The target was a putative Hsp20/alpha-crystallin family protein from Angomonas, annotated with the HSP20-like domain found in ArsA; the sequence may cover only one domain. The site combined an exposed β-strand with a phenylalanine-rich N-terminal segment.

Target sequence: MFDFFMDRGGNFPAMDLLESADSYKLFADMPQVKKEDIKINTEEGNLLCISGKRISNYSNEDQHDIVFNERLFGSFKKCLRLREPINVDGVSAQFQDNVLSVTIPKVQSTKSKSFIDIN

The starting design was an 81-residue minibinder: LRLRRLLDVASVTDEIDIERIEIEKDGKEKDVYVQLVTVRYYDENGNLLKEERFYYAGGEFVPIDGEDVDEGRRRLERRLQ

Structure prediction before any mutation:
Amino acid sequence: MFDFFMDRGGNFPAMDLLESADSYKLFADMPQVKKEDIKINTEEGNLLCISGKRISNYSNEDQHDIVFNERLFGSFKKCLRLREPINVDGVSAQFQDNVLSVTIPKVQSTKSKSFIDIN
Amino acid sequence: LRLRRLLDVASVTDEIDIERIEIEKDGKEKDVYVQLVTVRYYDENGNLLKEERFYYAGGEFVPIDGEDVDEGRRRLERRLQ
């Protein structure tokens, strides 16, 4: 039985992926993640990867015992193997109100680039 | 024991293969998306602590520990119908 995944109610970040004929759209909830720590890249096999670091707002120096903790902190990487080829150069991203929004065009419409800017 | 393992985790990597399958529900055929998910948990030194693999859709999941991927998918399909 899968016990780590179920005990946490799923992994971070929580994501929605939407598909149309021309594109994918992705939304990710990323509280306590700094925009500059978010990386969006592609990898072999039509993977779109989103990685970063979620920083706890408390530490060992807080002088409180942890009674329980349900939030997942630390480094994360989530890779989606998309069904259809994407045009990497047309990928755009926005990070606002702790939500990452990514628009991912499918192959047939846009210019090459190797790095995705986050606005 | 579960809680102890979770306390050692410094990073988590998810790989999600997205599949579209056809199921029959309420007497109608429809296409649904399902996920084949591989989750890897690492400690602060980068050592792999645990790997979990499952099919998932609509709140249903089927673990793939020791089973082939096709059987896991078929089991999820039956649960969605």
């Amino acid at each position: 039985m899968f016990d780590f995944f179920m005990d946490r109610g799923g992994n971070f970040p929580a994501m929605d992926l939407l598909e149309s004929a021309d594109s994918y759209k992705l939304f990710a909830d990323m509280p306590q993640v700094k925009k500059e720590d978010i990386k969006i890249n592609t990898e072999e096999g039509n993977l779109l990867c989103i990685s970063g670091k979620r920083i706890s707002n408390y530490s060992n120096e807080d002088q409180h015992d942890i009674v329980f903790n349900e939030r997942l902190f630390g480094s994360f990487k989530k890779c989606l193997r998309l069904r259809e080829p994407i045009n990497v150069d047309g990928v755009s991203a926005q990070f606002q109100d702790n939500v990452l929004s990514v628009t991912i065009p499918k192959v047939q419409s846009t210019k090459s680039k190797s790095f995705i800017d986050i606005n | 024991l579960r809680l102890r393992r979770l306390l050692d985790v410094a990073s988590v990597t998810d790989e999600i293969d997205i599949e579209r399958i056809e199921i029959e529900k309420d007497g109608k055929e429809k296409d649904v998306y399902v996920q084949l998910v591989t989750v890897r948990y690492y400690d602060e030194n980068g050592n792999l602590l645990k790997e979990e693999r499952f099919y998932y859709a609509g709140g249903e999941f089927v673990p793939i520990d020791g089973e082939d991927v096709d059987e896991g998918r078929r089991r999820l399909e039956r649960r969605l119908q």

Its first strand paired with the target's backbone from Ser75 to Arg81, while its other strands met target Phe2, Phe4, Phe5 and Met6. All structures and binding effects described here were computed, not measured. Each mutant carried swaps in the binder and was compared with the working design, the best up to that point.

The first mutant had asparagine in place of Asp17, a first-strand residue salt-bridged to target Arg81. It ranked worse. Asparagine still lay against Arg81 and hydrogen-bonded to it, suggesting that the negative charge itself mattered.

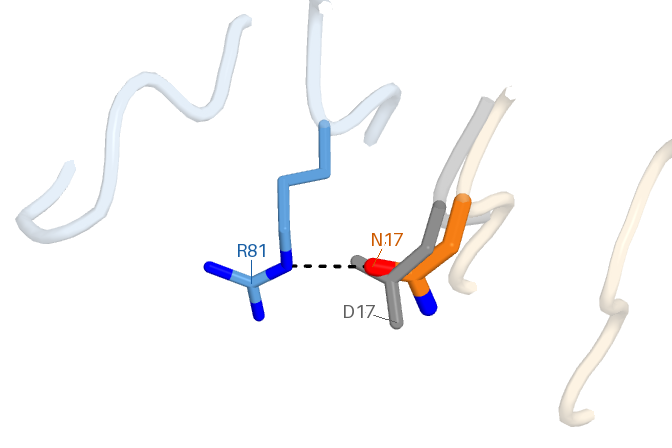
Asparagine in place of Asp17 beside target Arg81, with the old side chain gray, the new one orange and target residues blue. Dashes in these pictures mark polar contacts in a single prediction; the text follows the consensus of the predictions, so the two can differ.

Next came phenylalanine in place of Tyr33, which hydrogen-bonded from the second strand to target Glu19, and leucine in place of Phe61, which touched target Met6 from the fourth. The pair was predicted to be damaging. The hydrogen bond vanished, the leucine met target Phe4 and Arg8, and the binder shifted position. Either swap could have been responsible.

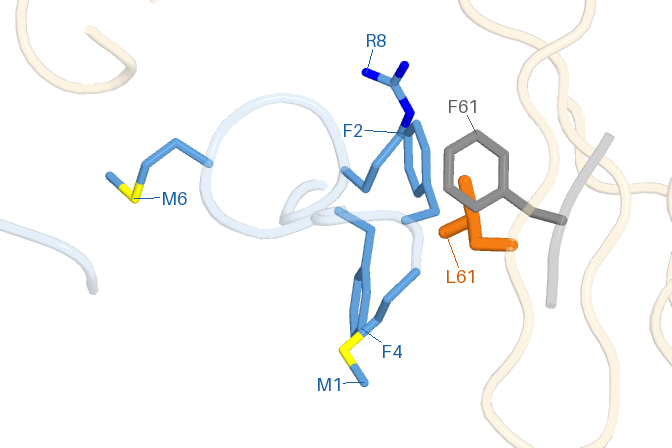
Leucine in place of Phe61, with target Phe4, Met6 and Arg8.

Glycine in place of Asp17, the partner of target Arg81, was combined with aspartate in place of Arg20, which lay against the like-charged target Arg83. This mutant came out behind in the prediction. The aspartate formed a salt bridge with Arg83, but glycine scarcely reached Arg81, so one ion pair was gained and another lost.

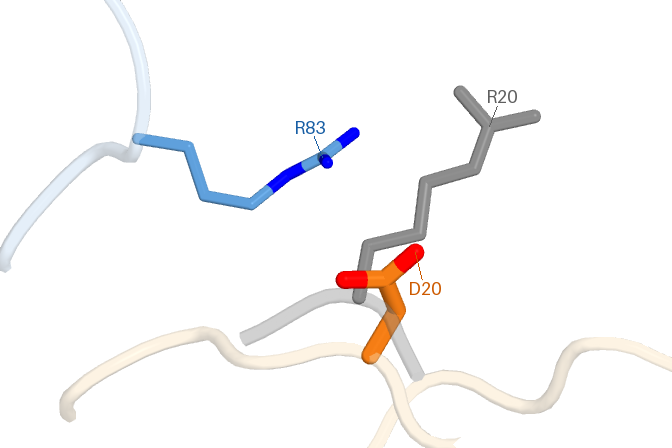
Aspartate in place of Arg20, with target Arg83.

Another mutant had glutamate in place of Arg20, beside target Arg83, and tryptophan in place of Tyr41, a second-strand residue touching target Phe4 and hydrogen-bonded to the backbone of target Phe5. The swaps were predicted to diminish binding. Glutamate paired with Arg83, but tryptophan held no lasting contact, perhaps because its larger ring fitted poorly.

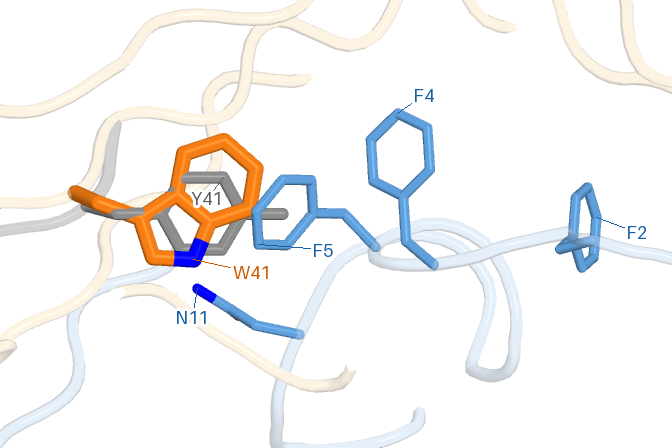
Tryptophan in place of Tyr41, with target Phe2, Phe4 and Phe5.

Leucine in place of Ile16, which rested against target Lys78 and Leu80, was tested with tryptophan in place of Arg20, next to target Arg83. The combination ranked worse. Both new residues kept those contacts, but binder Asp14 lost its salt bridge to Lys78. The contacts did not single out a cause.

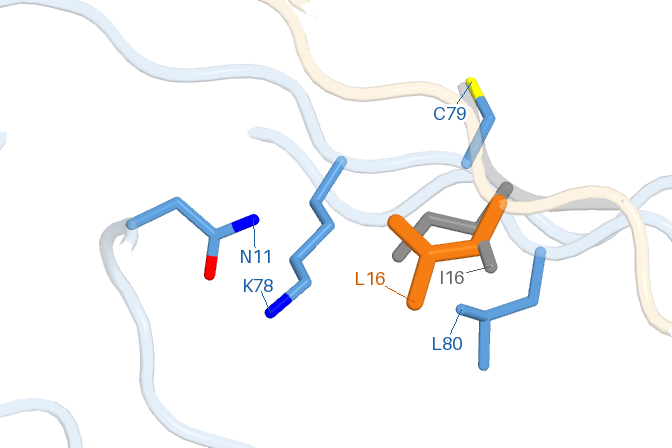
Leucine in place of Ile16, with target Lys78, Cys79 and Leu80.

Glutamate in place of Arg20, the neighbor of target Arg83, was then tried alone, and was predicted to be damaging. A salt bridge to Arg83 formed, yet binder Ala10 lost its backbone hydrogen bond to target Ser75 at the far end of the pairing. Relieving an apparent charge repulsion may therefore have come at the expense of strand alignment.

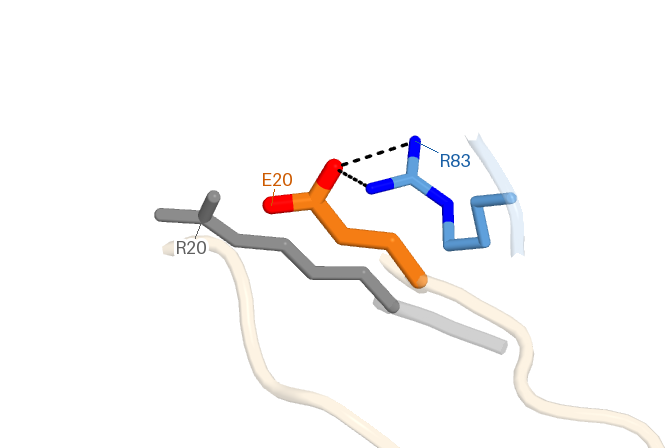
Glutamate in place of Arg20, with target Arg83.

The next swap put lysine in place of Asp14, a first-strand residue hydrogen-bonded to target Asn11 and salt-bridged to target Lys78. It ranked far worse. The lysine sat close to Lys78, and binder residues 10 to 12 lost their contacts with target Ser75. Repulsion between the positive charges probably loosened that end of the strand.

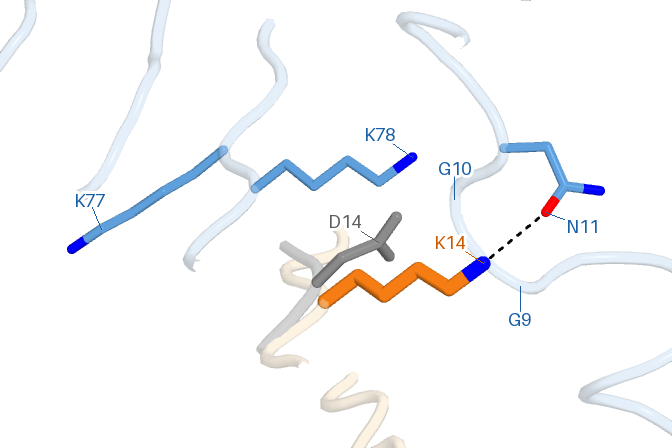
Lysine in place of Asp14, with target Asn11, Lys77 and Lys78.

Leucine was placed in the binder's N-terminal loop in place of Arg5, which formed a salt bridge with target Asp3 and touched target Phe4. The prediction put this mutant behind. Leucine touched target Met1 instead. New contacts elsewhere, with target Leu47 and Phe2, apparently did not make up for those of the arginine.

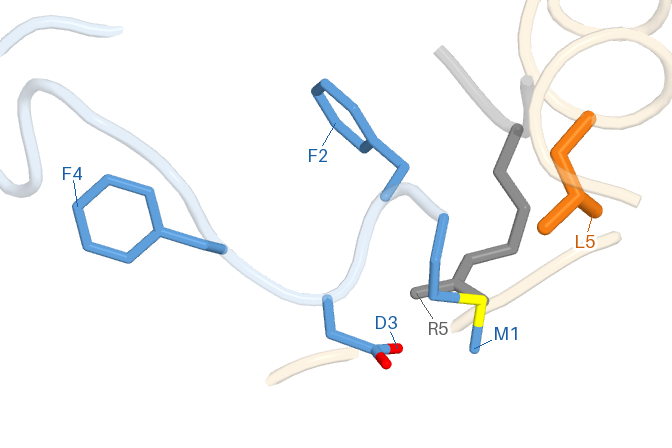
Leucine in place of Arg5, with target Met1, Asp3 and Phe4.

Methionine was tried in place of Ile18, a first-strand residue that contacted target Leu17 and Arg83 and paired with the backbone of target Arg81. It was predicted to diminish binding sharply. Only the Leu17 contact survived. Isoleucine's β-branched side chain favors an extended backbone, and the more flexible methionine may have let the pairing fray.

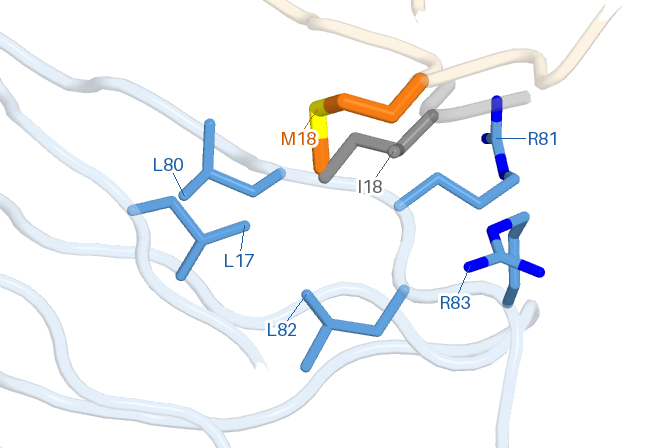
Methionine in place of Ile18, with target Leu17, Arg81 and Arg83.

Arginine in place of Leu6, a loop residue that only grazed target Arg8, came with threonine in place of Asp14, the partner of target Asn11 and Lys78. This mutant ranked better and became the working design. The arginine made no stable contact in this model. Threonine gave up the Asn11 hydrogen bond and the salt bridge, but kept the backbone pairing and still leaned on Lys78. Binder Glu15, Val39 and Tyr41 gained contacts with target Leu47, Phe5 and Gly10, respectively. A neutral, strand-favoring residue plausibly suited position 14, although the two swaps were not separated.

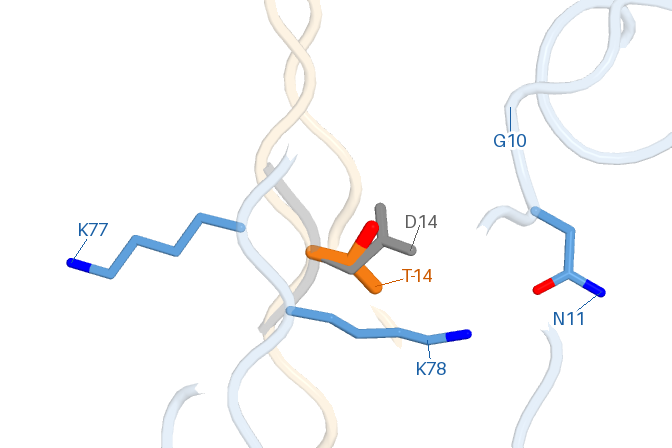
Threonine in place of Asp14, with target Gly10, Asn11 and Lys78.

On that background, tyrosine went in place of Glu15, which touched target Leu47 and formed a salt bridge with target Arg81. The swap was predicted to boost binding and was carried forward. The ring lay over target Leu47 and Cys79, and binder Tyr41 reached target Arg8, while contacts with target Leu72, Asp3 and Met6 lapsed. Covering this nonpolar patch seemed to be worth more than the ion pair.

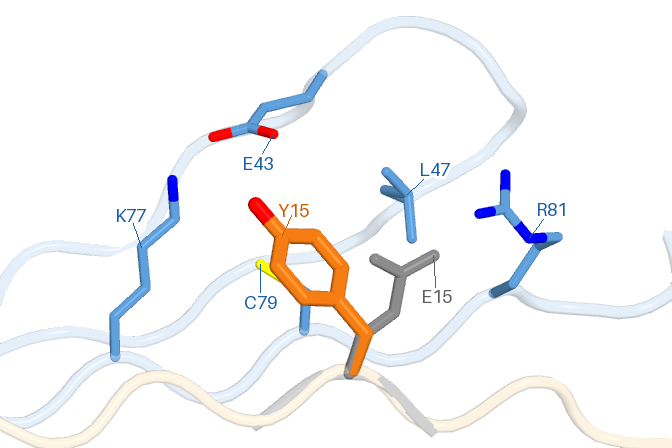
Tyrosine in place of Glu15, with target Leu47, Cys79 and Arg81.

Asparagine in place of Ser11, which touched target Ser75, was paired with lysine in place of Ile18, which contacted target Arg81 and Arg83. The mutant came out far behind in the prediction. It could not be placed reliably on the target, so its contacts were unknown. Losing the branched side chain and adding a positive charge near two arginines was a plausible cause, though the asparagine may have contributed.

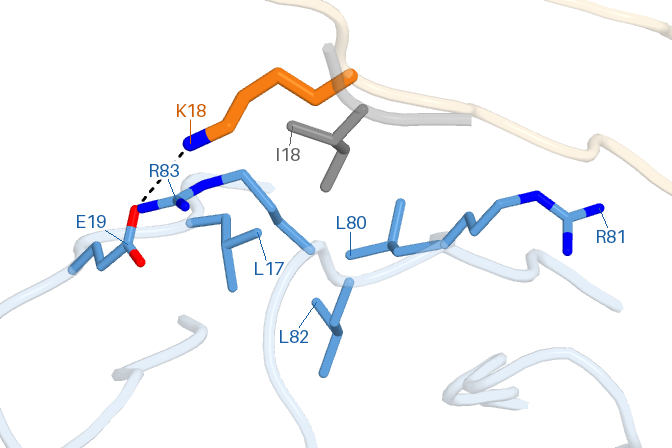
Lysine in place of Ile18, with target Leu17, Arg81 and Arg83.

The following mutant had glutamate in place of Thr13, which lay against target Lys77, and asparagine in place of Glu24, which had no lasting target contact. Its rank was essentially unchanged, and it was not kept. The glutamate touched Lys77 without forming a salt bridge, perhaps explaining the lack of benefit, and binder Tyr15 slipped off target Leu47.

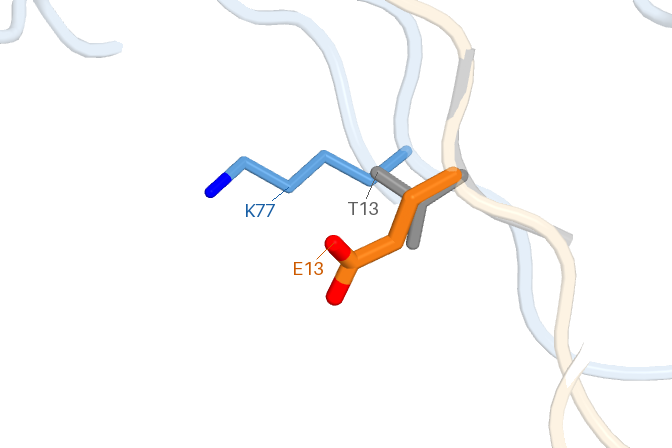
Glutamate in place of Thr13, with target Lys77.

Leucine in place of Asp17 and phenylalanine in place of Tyr33 altered the polar partners of target Arg81 and Glu19. Together they ranked worse. Leucine touched Arg81 without the salt bridge, phenylalanine left the interface, and binder Ile18 lost its hold on target Arg81 and Arg83. New packing against target Leu72 apparently could not offset these losses.

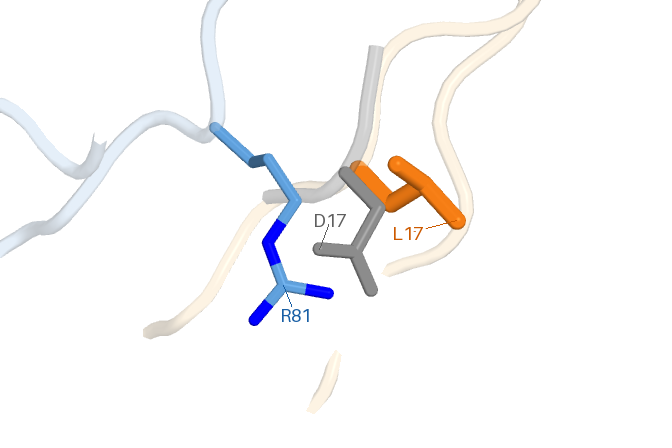
Leucine in place of Asp17, with target Arg81.

Glycine in place of Glu67, in a loop, and alanine in place of Glu71, in the helix, changed residues that did not engage the target. The pair was predicted to be tolerated, without gain, and the working design stood. Neither new residue engaged the target, consistent with the neutral result.

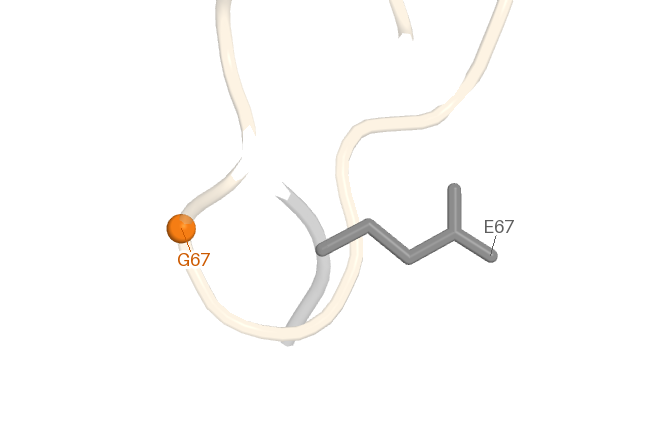
Glycine in place of Glu67, with the old binder overlaid on the new pose and no target residue near enough to draw.

Tyrosine in place of Phe61, which now rested on target Phe2 and Phe5, accompanied glutamate in place of Arg75, a helix residue outside the interface. This mutant ranked about level and was not adopted. Tyrosine kept only the Phe2 contact, binder Tyr41 left target Gly10, and binder Glu52 lost its hydrogen bond to the Phe5 backbone. This region appeared to allow some rearrangement.

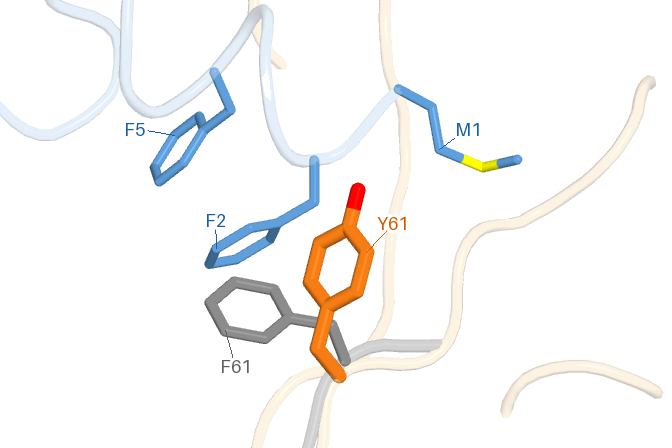
Tyrosine in place of Phe61, with target Met1, Phe2 and Phe5.

Tyrosine in place of Phe61, against target Phe2 and Phe5, was also combined with proline in place of Leu7, a loop residue touching target Phe4. The prediction showed little change, and the swaps were not retained. Proline made no lasting contact, while tyrosine hydrogen-bonded to target Asp3 and touched target Met6. Binder Arg6 also bonded to the backbone of target Arg8, so gains and losses may have balanced.

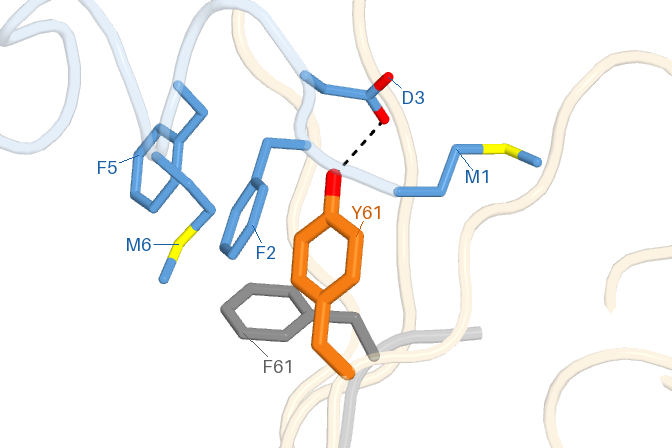
Tyrosine in place of Phe61, with target Phe2, Asp3, Phe5 and Met6.

The best design overall carried arginine in place of Leu6, threonine in place of Asp14 and tyrosine in place of Glu15. It ranked far better than the start, and its interface was predicted with confidence.

Final sequence: LRLRRRLDVASVTTYIDIERIEIEKDGKEKDVYVQLVTVRYYDENGNLLKEERFYYAGGEFVPIDGEDVDEGRRRLERRLQ

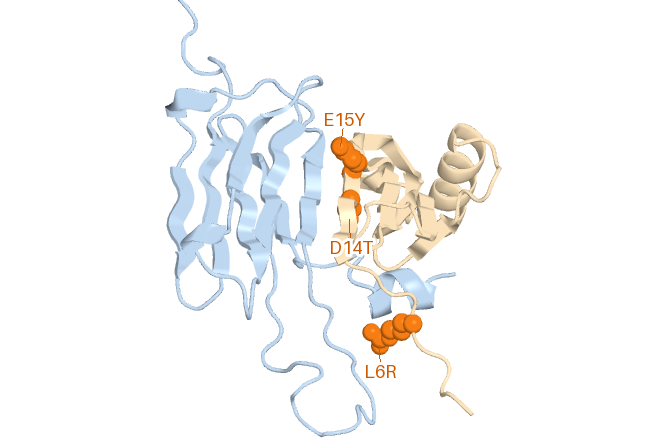
The final complex, with the target pale blue, the binder pale orange and the side chains that differ from the start as orange spheres.

Taken together, the predictions favored a binder whose residues 10 to 18 paired as a strand along target Ser75 to Arg81. On that strand they favored threonine at 14, tested only alongside arginine at 6; tyrosine at 15, over target Leu47 and Cys79; a negatively charged aspartate at 17, against target Arg81; and β-branched isoleucine at 18. A second, largely nonpolar surface, including binder Val39, Tyr41, Phe54 and Phe61, held the target's N-terminal phenylalanines, with tyrosine also accepted at 61.

The predictions weighed most heavily against lysine at binder position 14, beside target Lys78, and against long, flexible side chains at 18. Leucine at 5 was also unfavorable in the starting design. Every mutant that replaced binder Asp17 or Arg20 fell behind, even when an acid at 20 paired with target Arg83. So did those that replaced binder Ile16, Tyr33 or Tyr41, although these were changed only in combination and the case for keeping them was less certain.